# A nanobody on a strand and an acidic turn: replacements at one modelled interface

Let us begin with the surface the binder covers. It has two parts: an exposed, mostly greasy β-strand edge, and a nearby stretch where a proline sits among acidic residues at the start of a helix. The target is an ArsR family transcriptional regulator from Candidatus Micrarchaeota; proteins of this family typically bind DNA and switch genes off. The binder is a nanobody, a single antibody domain that reaches its target mainly through three loops, CDR1 to CDR3.

Target sequence: MGRQANNQGEHKWRHLRVLVKPQNQAIIHLLSDGKPRMPVEICRELKEFPKATLYIAMRELVMKKILIPKIIVEKGKKRKTLTDILGYTLDPDVSELIKLLNEADKLAENISMR

Starting nanobody: EVQLVESGGGLVQAGGSLRLSCAASGFTDSSYIGTWYRQAPGKEREWVAAISSRGNAMYADSVKGRFTISRDNSKNTVYLQMNSLKPEDTAVYYCNVSVRYRGGIYRSYWGQGTQVTVSS

In silico complex, binder last:
């Protein structure tokens, strides 16, 4: 059985904190069309955020398994090493999470309007 | 060696239905992401739908409500049920399977494509 202090810190919706950061939400929205994008493409499309901020966000979203890093291989073009990982997509499991979060937010709004 | 065999394409009248299949072989782990793309003549390849190993699905806006992606893990097969087909859906449909490689990184494999033609 885990220690109380550790479990409380780890149980206070810690896995959802990543989704409240504006840069993370922007990346998720951008990738919602399913099109794989390279990090440089994400930075080009989200110019309202500093590049350093976006790279940190992409790494965090990959660590939380919200983004899936993919090796992109196209006909007539070969990328054979792990260091050539160039594209991200959303994990389809994120769609279920977003649906549940939207419903929870709607309920919270209803409570506050009582 | 990972191999994908697509089937189920054909000619159908507008309003009709088709079911595409993508049978995958050459790997022993069913933890893969299935994806359908399509490419019409003279256009860029576009994403259609994706399904996780847990069965959760995402869809392009243009096909939501008309297409359903599904999978049968016992057959390592991904399906795309296409209903209410429109001439705009005419394209070569490609299956893509993303398999875990290492360190949380995936490798993608492509099928050869199957033609879908929707006549008015």

Residues are numbered sequentially along each chain. In the starting model, CDR3 ran along the target's strand: the binder's Tyr106 paired backbone to backbone with the target's Pro69 and Ile71, while Tyr101 and Ile105 added greasy contact. CDR2 faced the target's Pro92, Asp93 and Ser95, and framework Trp47 covered the target's Asp33 and Gly34.

Everything here, structures and outcomes alike, comes from computation; no effect has been checked at the bench. Each step altered the best design so far, which I will call the incumbent. Once the replacements are named, pause and make your guess.

## Step 1: Tyr101Asn/Tyr106Lys

Both replacements fell in CDR3. Tyr101 lay against the target's Ile71. Tyr106 covered the target's Ile68 and made the backbone pairing with Pro69 and Ile71.

The double variant was predicted to bind much more weakly, and the incumbent stayed. The model offered no trustworthy placement, so there are no new contacts to read. A likely reason is polarity: asparagine and charged lysine are poor substitutes for aromatic rings against isoleucines.

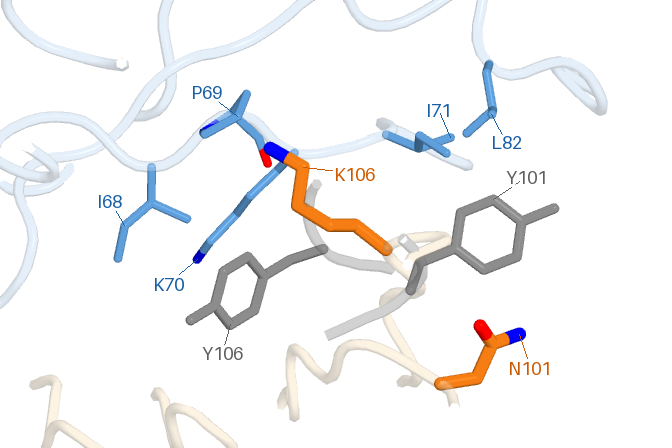
Tyr101Asn/Tyr106Lys laid onto the earlier design's pose, old side chains gray, new ones orange, and target residues, including Ile68, Lys70 and Ile71, blue. The close-ups each come from a single predicted structure, whose polar contacts are dashed; the description keeps to bonds found in a majority of the models.

## Step 2: Met58Asn/Ser98Ala

Met58, in CDR2, rested on the target's Leu90, Pro92 and Ser95. Ser98, in CDR3, touched the target's Lys70 and shared a hydrogen bond with it.

By the score this pair was far inferior to the incumbent, which was kept. Again the predicted complex was too uncertain to interpret. Asparagine is shorter and more polar than methionine, which may have cost greasy contact with Leu90 and Pro92, though the two replacements cannot be separated.

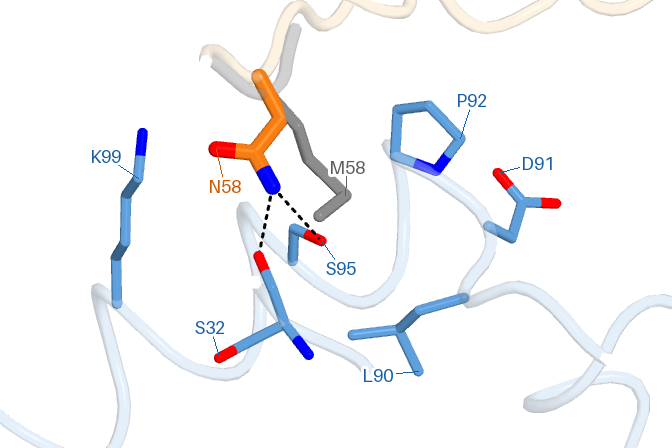
Close-up of Met58Asn, with the target's Leu90, Pro92 and Ser95 among the residues drawn.

## Step 3: Ile51Phe/Gly104Phe

Here two phenylalanines went in where contact was light. Ile51, in CDR2, only grazed the target's Pro92; Gly104, in CDR3, only grazed Pro69.

The change was expected to reduce affinity severely, so neither phenylalanine was carried forward. No reliable pose emerged. Size is the plain suspect: a large ring, especially in place of glycine, may not have fitted so close to the target.

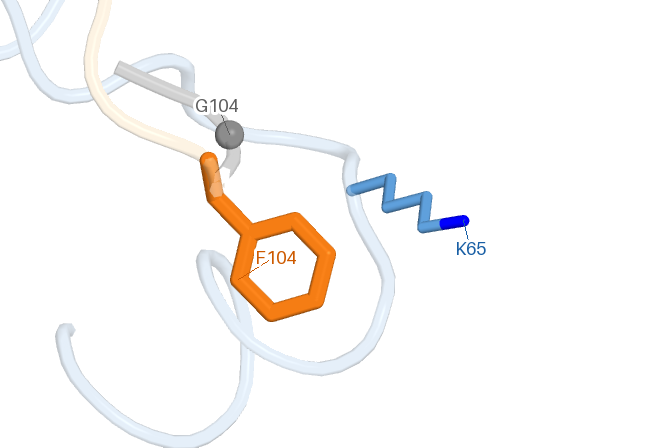
Close-up of Gly104Phe, with the target's Lys65.

## Step 4: Arg54Ser/Ala57Leu

Both positions lie in CDR2. Arg54 formed a salt bridge with the target's Asp93, and Ala57 used its backbone to hydrogen-bond with Ser95.

This pair was predicted to destabilize the complex strongly, and the incumbent held its place. The model could not settle on a binding arrangement. Serine carries no charge, so it could not replace the salt bridge to Asp93; what leucine contributed remains unknown.

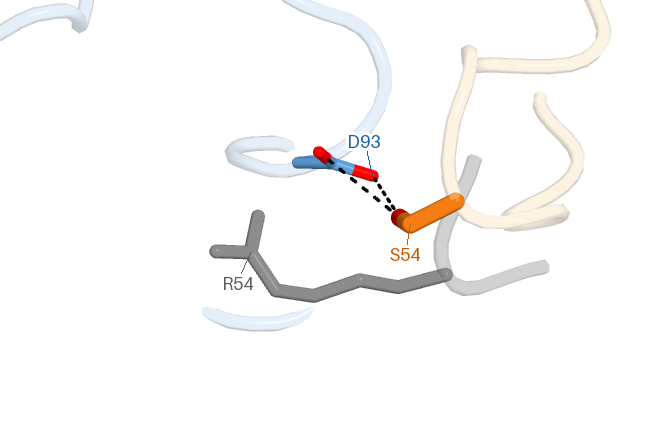
Close-up of Arg54Ser, with the target's Asp93.

## Step 5: Ser52Glu/Ser108Ile

Ser52, in CDR2, touched the target's Pro92 and hydrogen-bonded to Asp93. Ser108, late in CDR3, brushed the target's Lys70 and Ile71.

Predicted binding was sharply reduced, and the incumbent was retained. The variant had no dependable pose. Glutamate probably hurt by placing a negative charge near the target's negative Asp93.

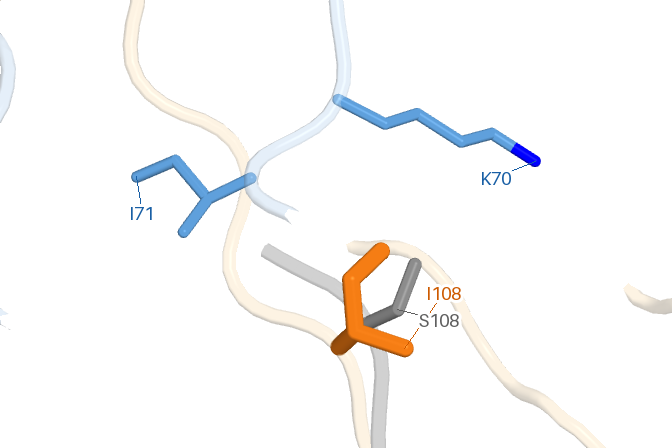
Ser108Ile laid onto the earlier design's pose, with the target's Lys70 and Ile71.

## Step 6: Gly104Pro/Tyr106Leu

This step returned to two CDR3 positions. Gly104 still only grazed the target's Pro69, and Tyr106 still covered Ile68 while pairing its backbone with Pro69 and Ile71.

The pair was predicted to bind more tightly than the incumbent, and both replacements were carried forward. Pro104 now made fuller contact with Pro69. Leu106 kept the backbone pairing and Ile68, and added Lys70. Elsewhere Arg54 gained contact with Asp93, while Ile33 lost Ile68 and Arg107 lost Ile71. The predicted gain may reflect added nonpolar contact along the strand, but the pair was tested only together.

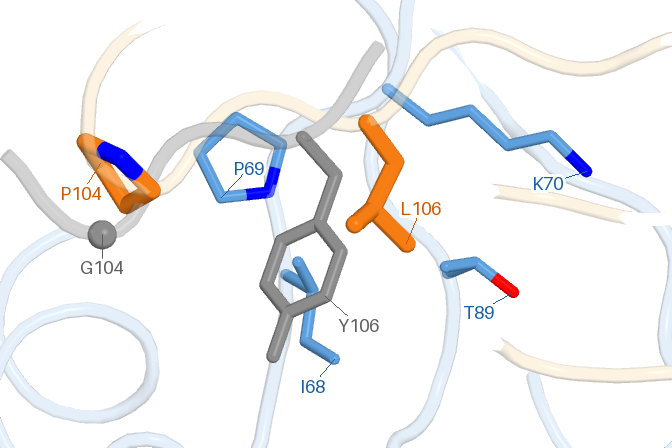
Close-up of Gly104Pro/Tyr106Leu, with the target's Ile68, Pro69, Lys70 and Thr89.

## Step 7: Asn56Asp/Ile105Leu

Asn56, in CDR2, lay against the target's Asp93 and hydrogen-bonded to it. Ile105, in CDR3, rested on the target's Ile71 and Leu86.

The double replacement was much inferior by the score, and the incumbent remained. Its pose could not be trusted. Aspartate facing Asp93 sets two negative charges close together, a plausible source of trouble; leucine's share is unclear.

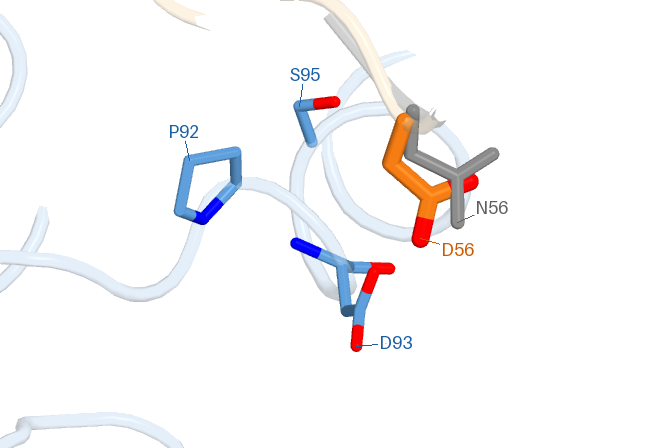
Asn56Asp laid onto the earlier design's pose, with the target's Pro92, Asp93 and Ser95.

## Step 8: Asn56Ala/Ser108Asp

Position 56 came up again, with Asn56 still bonded to the target's Asp93. Ser108 still only brushed Lys70 and Ile71.

This time the complex was predicted to be stabilized, and both replacements joined the incumbent. Ala56 touched Asp93 and Glu96. Asp108 lay against Lys70 and formed a salt bridge with it, and the binder's Arg102 gained one with the target's Asp84. Opposite charges meeting at Lys70 are a reasonable explanation, though Asn56Ala was not tested alone.

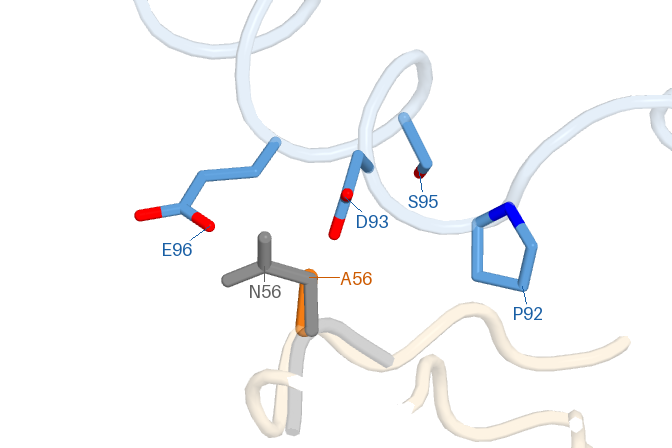
Close-up of Asn56Ala, with the target's Pro92, Asp93, Ser95 and Glu96.

## Step 9: Ser52Thr/Ala56Arg

Ser52 still touched the target's Pro92 and hydrogen-bonded to Asp93. Ala56 rested on Asp93 and Glu96.

The pair was predicted to bind far more weakly, so the incumbent stood. Arg56 did form a salt bridge with Asp93, but the whole pose shifted: Arg54 lost its own salt bridge and contact there, Met58 lost Ser32, and Thr52 made only glancing contact with Pro92 and Asp93. The new arginine seems to have displaced one charge partner rather than added a second.

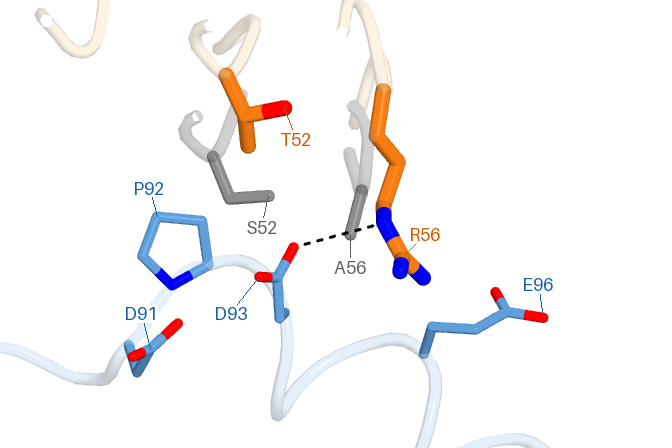
Close-up of Ser52Thr/Ala56Arg, with the target's Asp91, Pro92, Asp93 and Glu96.

## Step 10: Met58Leu/Asn96Trp

Met58 was now in contact with the target's Ser32, Pro92 and Ser95. Asn96, in CDR3, had no steady contact with the target.

Affinity was expected to be reduced, though less drastically than in the previous step, and the incumbent was kept. Leu58 held Pro92 and Ser95 but not Ser32. Trp96 found no steady partner, while Ile105 gained Lys70. Leucine's shorter reach may explain the lost contact, but these small changes do not fully account for the result.

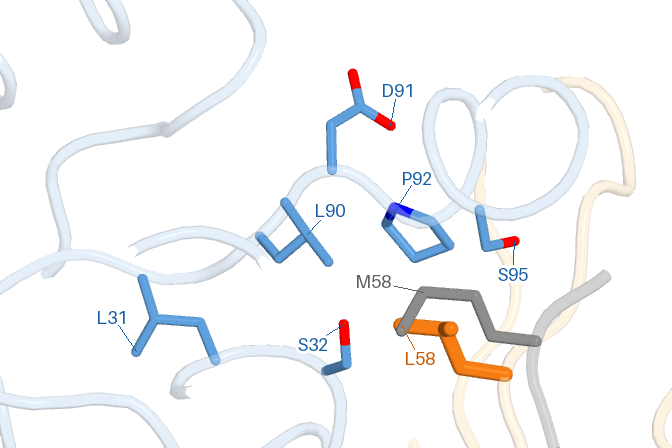
Close-up of Met58Leu, with the target's Ser32, Leu90, Pro92 and Ser95 among the residues drawn.

## Step 11: Ile51Val/Ser52Gly

Both replacements made CDR2 side chains smaller. Ile51 only skimmed the target's Pro92, whereas Ser52 touched Pro92 and hydrogen-bonded to Asp93.

Predicted binding was improved, and the pair was carried forward. Val51 still skimmed Pro92, and Gly52 made only light contact with Asp91, Pro92 and Asp93. Around them, Ala50 gained Pro92, and the backbones of Ser53 and Arg54 gained hydrogen bonds to Asp93; Ala56 lost Glu96. Less bulk may have let the loop sit closer, its backbone taking over from the serine.

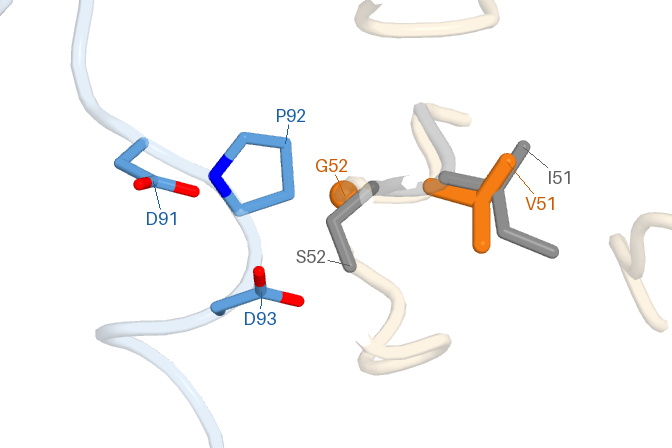
Close-up of Ile51Val/Ser52Gly, with the target's Asp91, Pro92 and Asp93.

## Step 12: Ser53Gly/Leu106Ile

Ser53 hydrogen-bonded to the target's Asp93 through its backbone. Leu106 covered Ile68 and Lys70 and paired its backbone with Pro69 and Ile71.

The change was predicted to destabilize the complex strongly, and the incumbent was retained. Gly53 kept its backbone bond, but Ile106 touched Ile68 and Pro69 without the backbone pairing. The pose shifted: Ala50 lost Pro92, Ala57 lost its bond to Ser95, and Met58 lost Leu90. New contacts from Ile33, Asn96 and Arg100 to Ile68, Lys70 and Lys65 did not compensate. Losing the strand pairing is the likeliest cause.

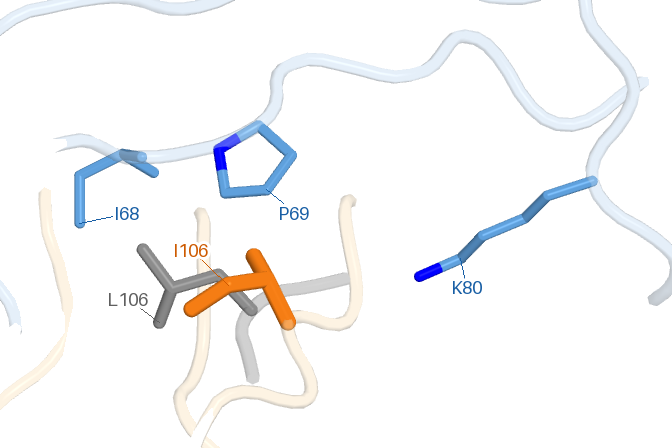
Leu106Ile, with the old binder laid onto the new pose and the target's Ile68, Pro69 and Lys80.

## Step 13: Ile33Met/Ser53Thr

Ile33, in CDR1, rested on the target's Pro92. Ser53 held Asp93 through its backbone.

By the score the variant was far inferior, so the incumbent survived. Yet Met33 touched both Thr89 and Pro92, and Thr53 added a second hydrogen bond to Asp93. Losses came elsewhere: Ala50 from Pro92, Arg102 from its salt bridge with Asp84, and Arg107 from Ile71. Tyr94 and Trp110 picked up new contacts around Val73 and Lys75. Methionine's greater length may have disturbed the fit, but the cause is uncertain.

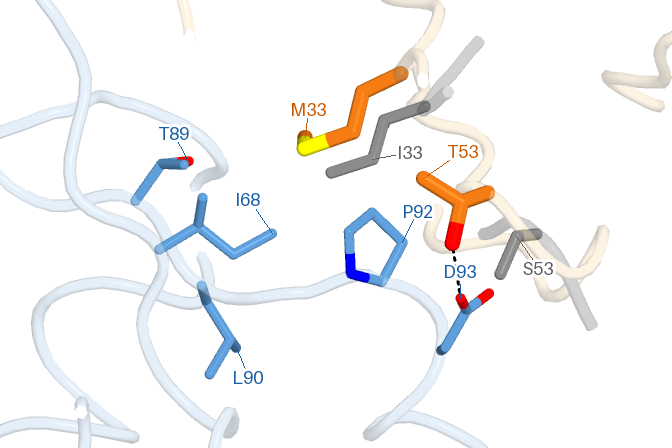
Close-up of Ile33Met/Ser53Thr, with the target's Thr89, Pro92 and Asp93 among the residues drawn.

## Step 14: Arg102Tyr/Asp108Trp

Both CDR3 residues carried charges with partners on the target: Arg102 bridged to Asp84, and Asp108 bridged to Lys70.

Affinity was expected to fall steeply, and neither replacement was kept. The model produced no usable pose. Neither tyrosine nor tryptophan can supply the lost charge, so the loss of both salt bridges is a likely reason.

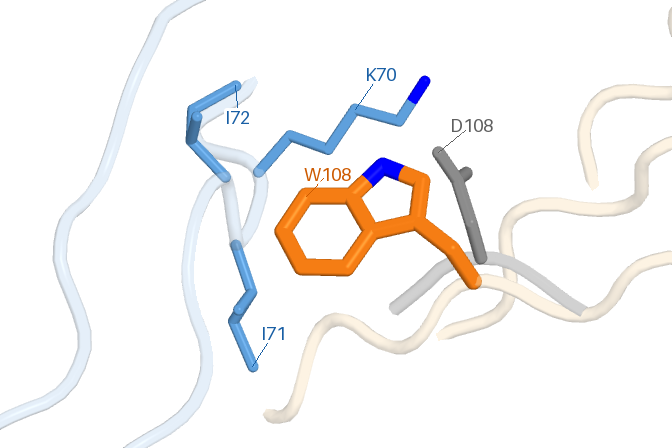
Asp108Trp laid onto the earlier design's pose, with the target's Lys70, Ile71 and Ile72.

## Step 15: Ile33Pro/Pro104Ser

Ile33 rested on the target's Pro92, and Pro104 on Pro69.

The pair was predicted to bind much more weakly, leaving the incumbent in place. Pro33 moved to Ile68, and Ser104 had no steady contact. In the shifted pose Ala50 lost Pro92, Ala57 its bond to Ser95, and Met58 Leu90. Ala56 reached Pro92, Asn96 bonded to Lys70, and Asp108 to the backbone of Ile71. Small, polar serine probably could not replace proline's nonpolar contact with Pro69.

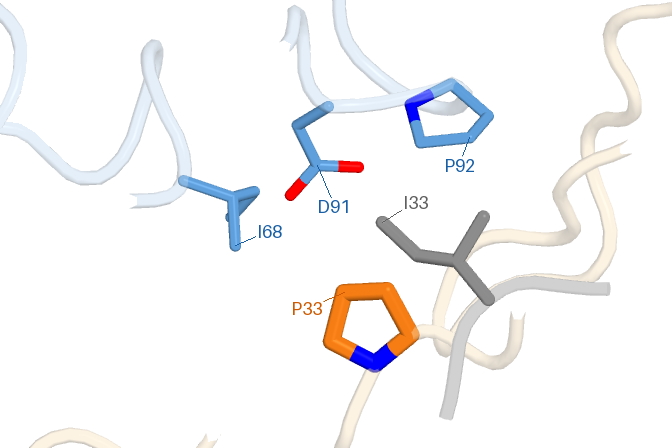
Close-up of Ile33Pro, with the target's Ile68, Asp91 and Pro92.

## Step 16: Ser53Arg/Ala56Tyr

Ser53 and Ala56 each held the target's Asp93 through a backbone hydrogen bond, and Ala56 also lay against it.

Predicted binding was essentially unchanged, and the incumbent stayed. Both backbone bonds survived, and Tyr56 added contact with Glu96. Since the backbone seems to do the main work here, the side chains may matter less, at least in this pairing.

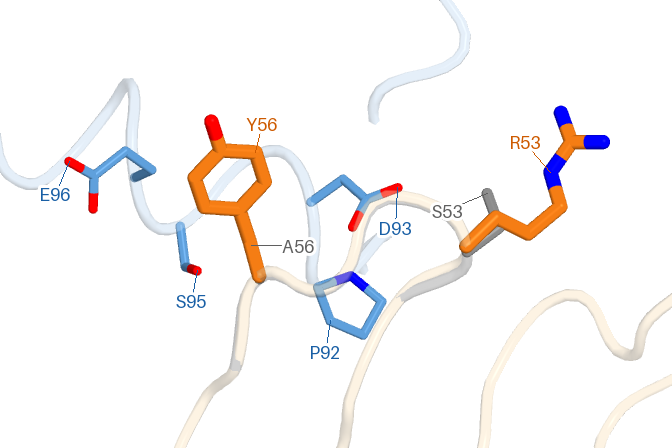
Close-up of Ser53Arg/Ala56Tyr, with the target's Pro92, Asp93, Ser95 and Glu96.

## The design that remained

The overall best was the incumbent from step 11, predicted to bind far more tightly than the start. It carried Ile51Val, Ser52Gly, Asn56Ala, Gly104Pro, Tyr106Leu and Ser108Asp.

Final nanobody: EVQLVESGGGLVQAGGSLRLSCAASGFTDSSYIGTWYRQAPGKEREWVAAVGSRGAAMYADSVKGRFTISRDNSKNTVYLQMNSLKPEDTAVYYCNVSVRYRGPILRDYWGQGTQVTVSS

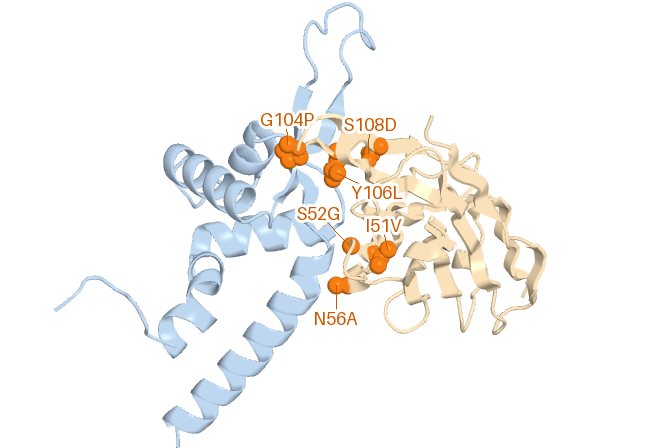
The whole final complex, target pale blue and binder pale orange, with the side chains that differ from the start as orange spheres.

## What this target wants from a binder

Every step paired two replacements, so these lessons describe what the predictions favor, not proven single effects.

Along the target's strand, they favor a nonpolar CDR3 that keeps its backbone pairing with Pro69 and Ile71. Leucine served best at 106; lysine and isoleucine each appeared in pairs that scored much worse. Proline suited 104, where phenylalanine and serine fared badly in theirs. Tyr101 and Ile105 are best left alone, since their only tested replacements were in failing pairs.

Charges should answer the target's own. Asp108 opposite Lys70 and Arg102 opposite Asp84 look valuable, while isoleucine or tryptophan at 108 came with large predicted losses.

Around Pro92 and Asp93, the predictions favor a compact CDR2 that bonds through its backbone. Glycine did best at 52, where glutamate and threonine sat in failing pairs. Position 56 accepted alanine or tyrosine, but aspartate and arginine came with steep predicted losses. Arg54 merits keeping, as does Met58, since asparagine and leucine there both accompanied a drop in predicted affinity. Ile33 also outlasted methionine and proline.

Above all, avoid acidic side chains facing Asp93, bulk where the loops run close, and any change that costs the strand pairing. A new contact is no guarantee: several variants gained one and still lost ground in the predictions as the rest of the interface moved.